Scientist: The target is a DUF6894 family protein from Mesorhizobium liriopis: MPRYFFSEFFNGGRVIDDVGKECASDADARREAVEALVPAALKANADLAGKGAYSIHVTDETGRVLFIATLSVFPLDQETTNA

The starting antibody Fv, with its heavy (HC) and light (LC) chains each numbered sequentially, is: VH: QVQLVQSGAEVKKPGASVKVSCKASGYDITGYYTHWVRQAPGQGLEWMGYILAVNGDTEYNQKFKDRVTMTRDTSTSTVYMELSSLRSEDTAVYYCARQDSPPTPFAYWGQGTLVTVSS VL: DVVMTQSPLSLPVTLGQPASISCRSSQSLVSDHGNNLLHWFQQRPGQSPRRLIYKVSNRASGVPDRFSGSGSGTDFTLKISRVEAEDVGVYYCSQTRGLTDTFGGGTKVEIK

Computed backbone of the complex, before any changes:
Amino acid sequence: MPRYFFSEFFNGGRVIDDVGKECASDADARREAVEALVPAALKANADLAGKGAYSIHVTDETGRVLFIATLSVFPLDQETTNA
Amino acid sequence: QVQLVQSGAEVKKPGASVKVSCKASGYDITGYYTHWVRQAPGQGLEWMGYILAVNGDTEYNQKFKDRVTMTRDTSTSTVYMELSSLRSEDTAVYYCARQDSPPTPFAYWGQGTLVTVSS
Amino acid sequence: DVVMTQSPLSLPVTLGQPASISCRSSQSLVSDHGNNLLHWFQQRPGQSPRRLIYKVSNRASGVPDRFSGSGSGTDFTLKISRVEAEDVGVYYCSQTRGLTDTFGGGTKVEIK
Repeated sequence: MPRYFFSEFFNGGRVIDDVGKECASDADARREAVEALVPAALKANADLAGKGAYSIHVTDETGRVLFIATLSVFPLDQETTNA
Repeated sequence: QVQLVQSGAEVKKPGASVKVSCKASGYDITGYYTHWVRQAPGQGLEWMGYILAVNGDTEYNQKFKDRVTMTRDTSTSTVYMELSSLRSEDTAVYYCARQDSPPTPFAYWGQGTLVTVSS
Repeated sequence: DVVMTQSPLSLPVTLGQPASISCRSSQSLVSDHGNNLLHWFQQRPGQSPRRLIYKVSNRASGVPDRFSGSGSGTDFTLKISRVEAEDVGVYYCSQTRGLTDTFGGGTKVEIK
């Protein structure tokens, strides 16, 4: 089975996946990244404010990035929150 | 075969900008991180940042964040690094390099581009 | 940022003799999986750097077996078992464990 690498990127940190994981296909690797996104963000103690606050980059064995899964929280109306 | 060919040497005055190109062949640049590393004369290597060509996402070394811009043109298989507000200490050879499978960045290197900043 | 300190800065060696280069990091380079994210590059005179060793001890393709790496945590060593003329150049360690990539200051190997 092909091997995929799931590296994490967030404000104030990164976690390079130096081992990888065998998945049956690109689609299975994508599902793995999506399913891991919220738990991994919480474990990394990532600040989820703003666009691109926590990301998993999925690469193949050549270093090619196949997918980027991103979790972020955007404040919608900061002017009305001045209490 | 993976090959990175950079633009020619440049001489600049303080306060100017320089834009160095890195043309890739032997692979599709869209899916890869391209890094920039510089080397001042007689000194070591200093990482400047990277760009992911497919979407243009960048990460810059904080030292350069206000002066560096990395871009790409996927139609010509080329990435660019632009450094503005040049100073004499920016005199260096600038290298582009392609990432390989984690955790080993810098698997393939361009030939380097000498940028000389002098009044 | 992770500071990488190399020693010695200059290393004159006799052809056919061993050489040893030290690299020390300001923080542990151990990943969550127990690997040490420490790499070595060689730069021959007038050439671009080339990848020599990754993850402490794995030789890159085309690197002779006279090059070997060891160490863990914060202390790492590159060894050349028998120095050859083409080994002249500057050797850099680098790390990918921290927030940004950083390099050691380099060790210049020359034939005395």

Colleague: Every structure and binding effect here is a computed prediction, not a measurement.

Scientist: Will LC S31T/K55W/T96V let the binder engage the target more strongly?

Colleague: No, less strongly, by prediction. In CDR-L1, LC T31 keeps serine's hydrogen bond to target D18 and adds packing. In CDR-L2, LC W55 rests against D18 but loses lysine's bond to its backbone, a possible cost. LC position 96 stays peripheral. The starting design remains the working design.

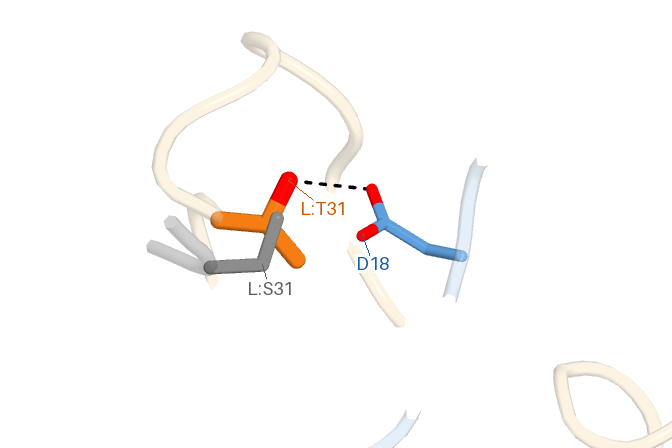
LC S31T beside target D18, with the old side chain gray, the new one orange and target residues blue. These views use one predicted model apiece and draw its polar contacts as dashes; the text follows the consensus of the predictions, so the two can differ.

Scientist: Is the HC G31L/Y33H/P102L variant predicted to bind more strongly?

Colleague: No, it appears to bind more weakly. In CDR-H1, HC L31 keeps the backbone bond to target V65 and adds packing on R64. The smaller HC H33 still hydrogen-bonds to target H57 but loses tyrosine's packing there and on V65. In CDR-H3, HC L102 only grazes target F5, where proline sat snugly. The lost packing may outweigh the gain.

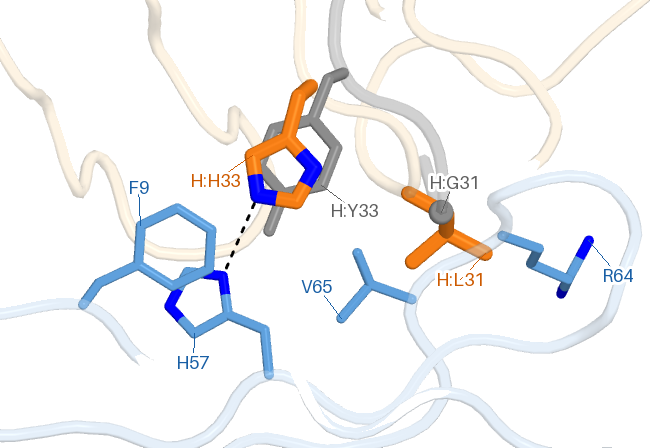
HC Y33H and G31L with target F9, H57, R64 and V65.

Scientist: Does HC D100L/P102T with LC N35L retain, exceed or fall short of the working design's binding?

Colleague: It falls far short in the prediction, with no reliable placement on the target. HC D100 made little contact, but HC P102 lay against target F5, and LC N35 hydrogen-bonded to target D18, which leucine's side chain cannot do. The causes can't be separated.

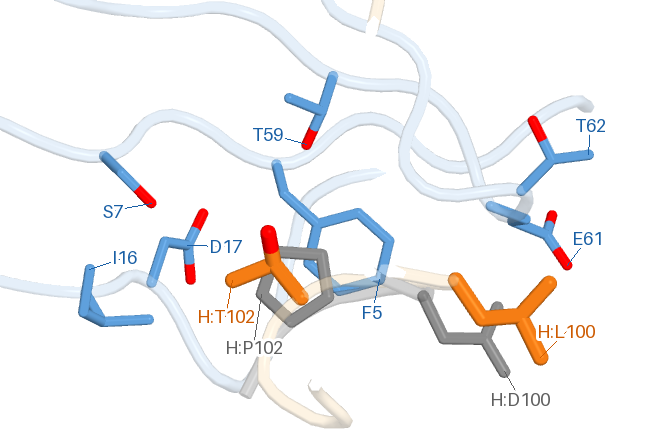
HC P102T and D100L near target F5, E61 and T62.

Scientist: Will HC T30A/S101G/P103A strengthen the hold?

Colleague: No, it is predicted to bind about as strongly. HC T30 was marginal, and HC A103 touches target D18 as proline did. HC G101 gives up packing on target E61, and the HC R98 bond to target T62 disappears, perhaps offset by a new backbone bond from HC D100 to target G63. None of this carries forward.

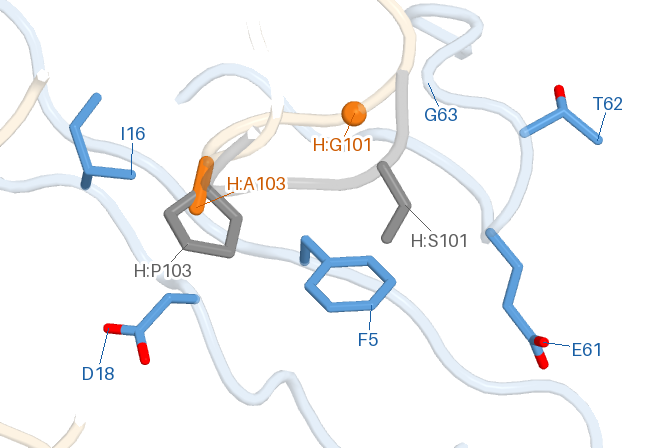
HC S101G and P103A near target D18, E61 and G63.

Scientist: Is HC Y32E/D100L with LC D101Y predicted to bind more tightly?

Colleague: No, it appears weaker. HC Y32 hydrogen-bonded to target T62 and covered the T62 to R64 loop, whereas glutamate just brushes R64, a plausible cost. HC L100 stays marginal. In CDR-L3, LC Y101 trades a salt bridge to target R14 for packing, and HC E59 takes over the charge pairing.

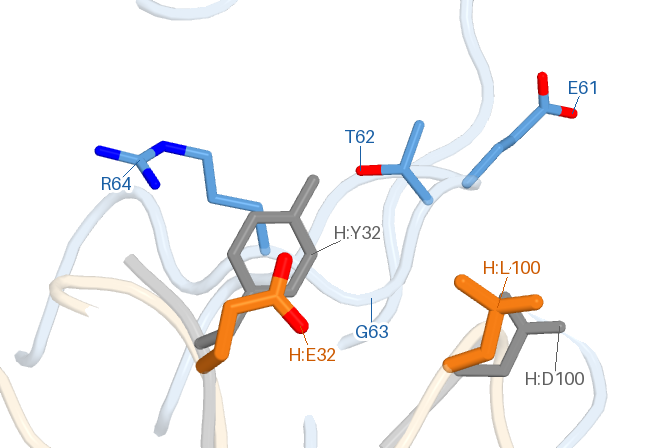
HC Y32E and D100L at target E61 to R64.

Scientist: How does HC Y32W/R98K/D100K compare with the working design?

Colleague: Its predicted binding falls far short, and no dependable complex emerges. HC Y32 and R98 both hydrogen-bonded to target T62, with HC D100 at that loop's edge. Tryptophan lacks tyrosine's hydroxyl and lysine lacks arginine's guanidinium, so similar-looking replacements may not suffice.

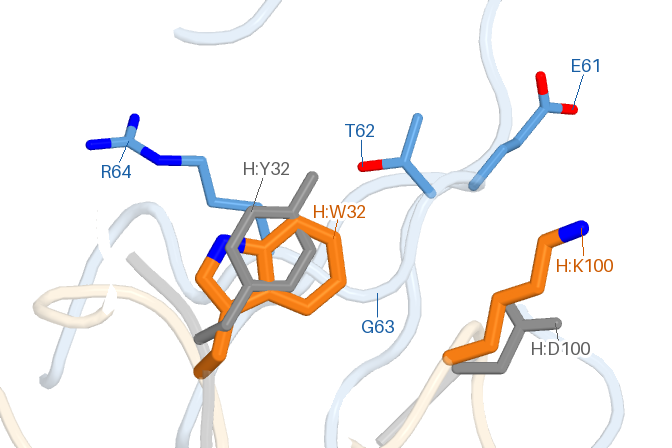
HC Y32W and D100K at target E61 to R64.

Scientist: Will LC H33G/G98D/L99Y engage the target more strongly?

Colleague: No, the model has it binding less strongly. LC G33 loses histidine's bond to target D18 and its packing on V19. LC Y99 lies against target G13 and R14, but the backbone bonds from LC 98 and 99 to R14 are both gone. Extra bulk apparently doesn't replace these polar links.

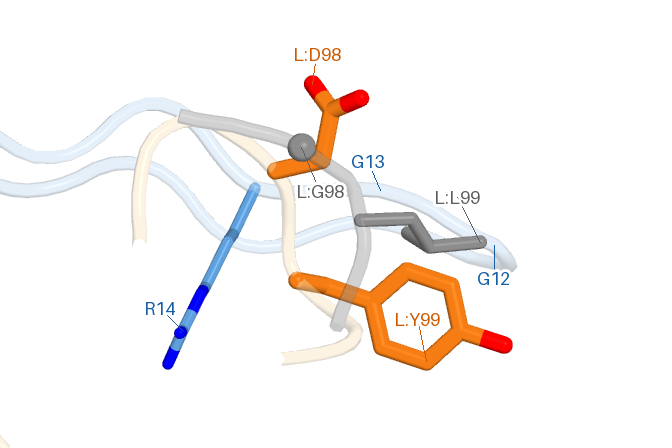
LC L99Y and G98D beside target G12, G13 and R14.

Scientist: Is HC Y33R with LC D32Y/G98S predicted to bind better?

Colleague: No, it appears to bind more weakly. HC R33 keeps the bond to target H57 and reaches F9, but loses the ring's packing on H57 and V65, as histidine did. LC Y32 gains packing on target V15 and K43. LC S98 keeps its backbone bond to target R14, though LC L99 loses its own. The HC Y33 ring may be hard to replace.

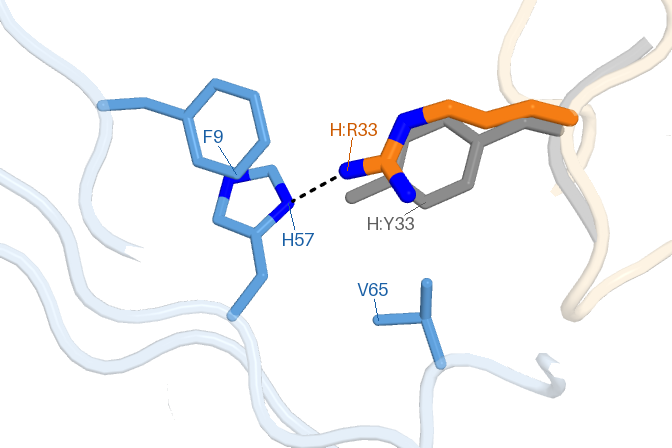
HC Y33R with target F9, H57 and V65.

Scientist: Does HC R98S with LC S31D/D101P retain, exceed or fall short?

Colleague: It falls far short by prediction, without a trustworthy pose. The changes remove the side chains that bonded to target T62, D18 and R14, respectively. LC D31 would also put one carboxylate beside another at target D18, which could be repulsive.

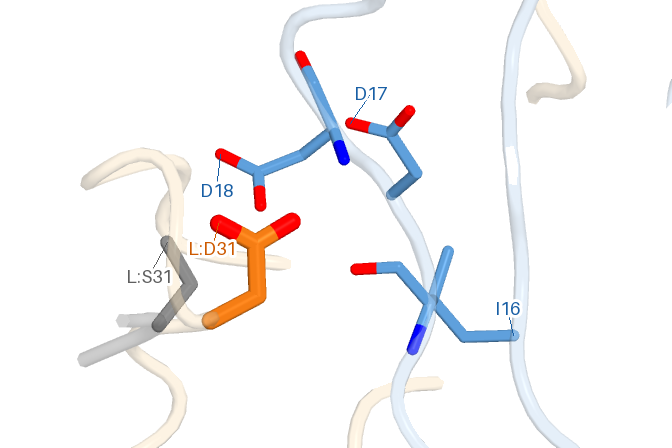
LC S31D, laid onto the working design's pose, near target I16, D17 and D18.

Scientist: Will HC R98N/D100S/P103A give a firmer grip?

Colleague: No, a weaker one is predicted. HC N98 is probably too short to reach the target T62 backbone as arginine did, and HC Y32 stops packing on T62. HC S100 gains a backbone bond to target G63, and HC A103 still meets target D18. Round four lost the same bond without penalty, so the contacts don't fully explain this.

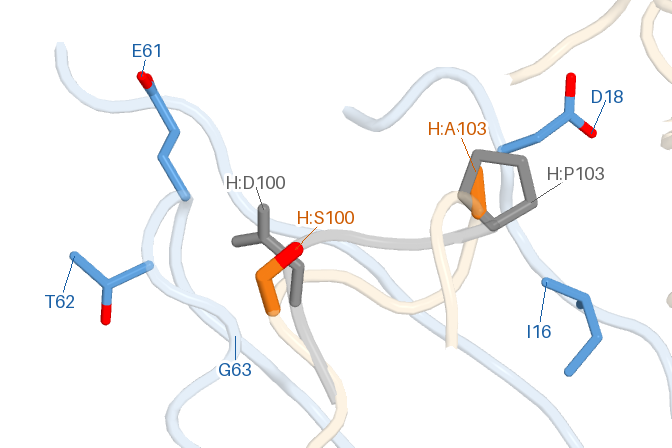
HC D100S and P103A near target D18, T62 and G63.

Scientist: Is HC L52I/S101Q with LC L37P predicted to bind more strongly?

Colleague: No, it appears much weaker. In CDR-H2, HC I52 preserves the contact with target V65. HC Q101 moves from target E61 onto F5, which HC P102 no longer covers. LC P37 loses leucine's contact with target D18, and proline could also distort CDR-L1.

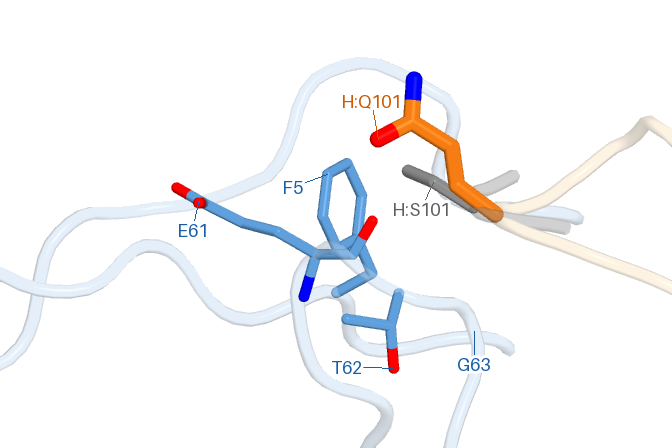
HC S101Q near target F5 and E61 to G63.

Scientist: Where does HC P103G with LC N35Y/L99W stand against the working design?

Colleague: Its modelled binding falls short. HC G103 leaves target D18, while LC Y35 packs on D18 and V19 without asparagine's hydrogen bond. LC W99 touches target G13 but loses G12 and the backbone bond to R14. The HC bonds to target T62 vanish too, suggesting a broader shift in fit.

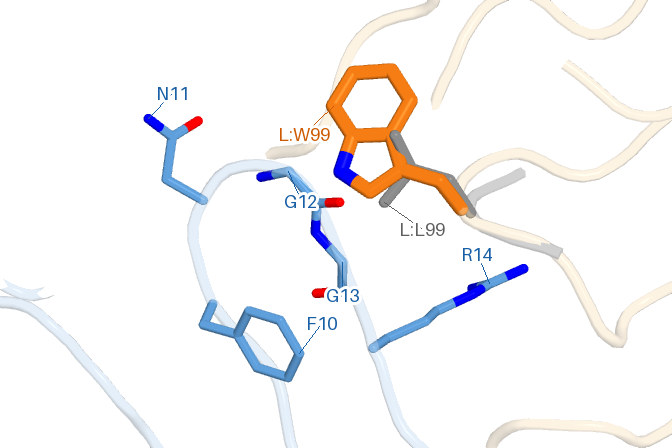
LC L99W beside target G12, G13 and R14.

Scientist: Will HC G31L/S101G with LC D101Y engage the target more strongly?

Colleague: Yes, more strongly, as predicted, and this becomes the working design. HC L31 adds packing on target R64 and keeps the V65 backbone bond. HC G101 gives up packing on target E61 but may let CDR-H3 settle. LC Y101 packs on and hydrogen-bonds to target R14, whose salt bridge passes to HC E59. HC Y33 also reaches target F9, though LC G98 loses its R14 bond. Each change appeared earlier in a weaker or comparable variant, so the credit belongs to the combination.

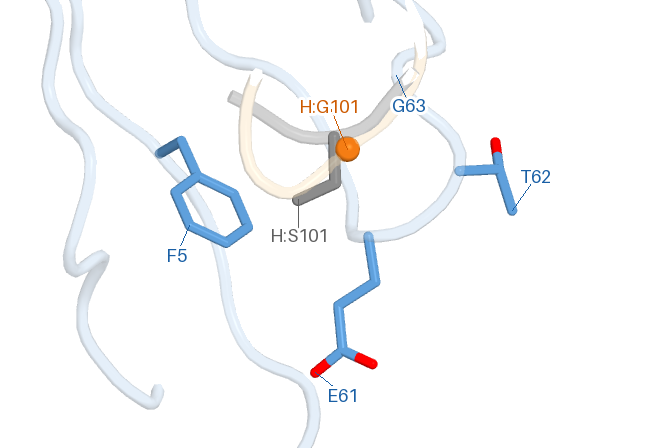
HC S101G near target F5 and E61 to G63.

Scientist: Is HC D100G with LC H33Q/G98A predicted to improve on that?

Colleague: Yes, it appears to bind more strongly, and all three changes join the working design. LC H33 bonded to the target D18 side chain. Glutamine's flexible amide instead bonds to target D17 and the D18 backbone, still packing on D18 and V19. HC 100 and LC 98 remain marginal, but HC G101 gains a backbone bond to target T62, perhaps through added loop flexibility. HC L52 loses its contact with target V65.

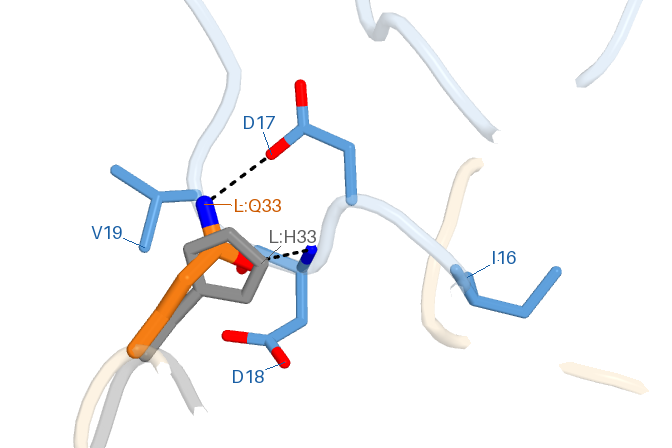
LC H33Q beside target I16 to V19.

Scientist: Does HC L31W/Y50E/G101N retain, exceed or fall short of the new working design?

Colleague: It falls far short in the prediction. HC W31 makes the same contacts as leucine. HC E50, in place of a peripheral tyrosine, forms a salt bridge with target R14, but HC E59 loses its own. HC N101 swaps the backbone bond to target T62 for one from its side chain to the E61 backbone, and packs on both. The contacts don't explain so large a drop.

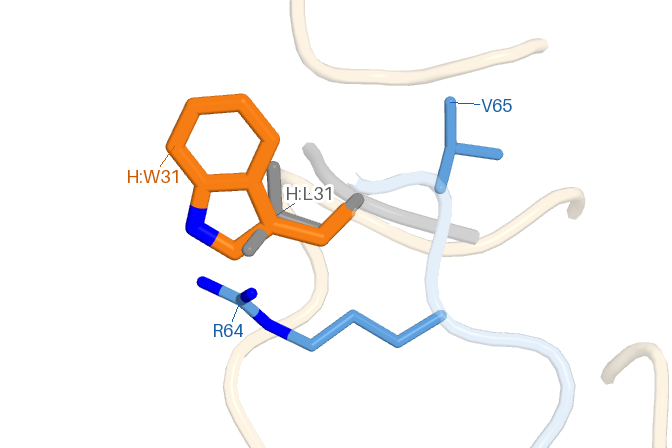
HC L31W with target R64 and V65.

Scientist: Which design is best overall?

Colleague: The one from round fourteen, carrying HC G31L/D100G/S101G and LC H33Q/G98A/D101Y. It is predicted to bind far better than the start, with a confidently modelled interface: VH: QVQLVQSGAEVKKPGASVKVSCKASGYDITLYYTHWVRQAPGQGLEWMGYILAVNGDTEYNQKFKDRVTMTRDTSTSTVYMELSSLRSEDTAVYYCARQGGPPTPFAYWGQGTLVTVSS VL: DVVMTQSPLSLPVTLGQPASISCRSSQSLVSDQGNNLLHWFQQRPGQSPRRLIYKVSNRASGVPDRFSGSGSGTDFTLKISRVEAEDVGVYYCSQTRALTYTFGGGTKVEIK

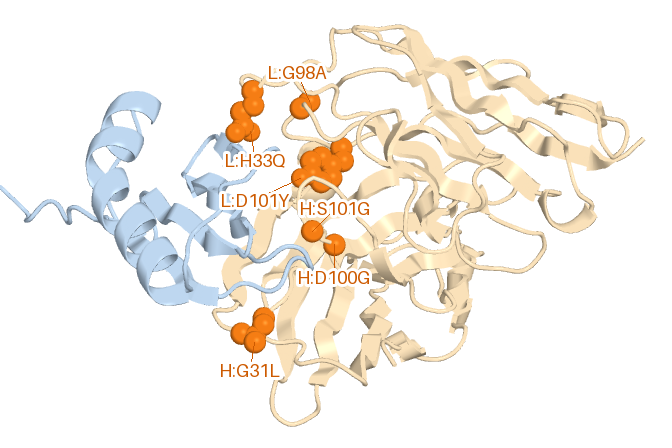
The final complex, with the target pale blue, the binder pale orange and side chains that differ from the start as orange spheres.

Scientist: What does this target want from a binder?

Colleague: The predictions favor covering two loops and the strands beside them, although no change is tested alone. At the target's T62 to V65 loop, they favor leucine at HC 31, tyrosine at HC 32, arginine at HC 98, and glycines at HC 100 and 101. On the strands, HC Y33 lays its ring on target F9 and H57, and HC P102 covers target F5.

The acidic loop at target D17 and D18 suits hydrogen-bond donors, namely LC S31, Q33, N35 and K55, with LC L37 and HC P103 packed alongside. Target R14 suits an acid at HC 59, a tyrosine at LC 101 and a backbone bond from LC L99.

The predictions disfavor variants that replace HC Y32, Y33 or R98, put longer side chains at HC 101, or put aromatics at LC 99. Around target D18, they argue against adding negative charge or trading hydrogen bonds for bulk.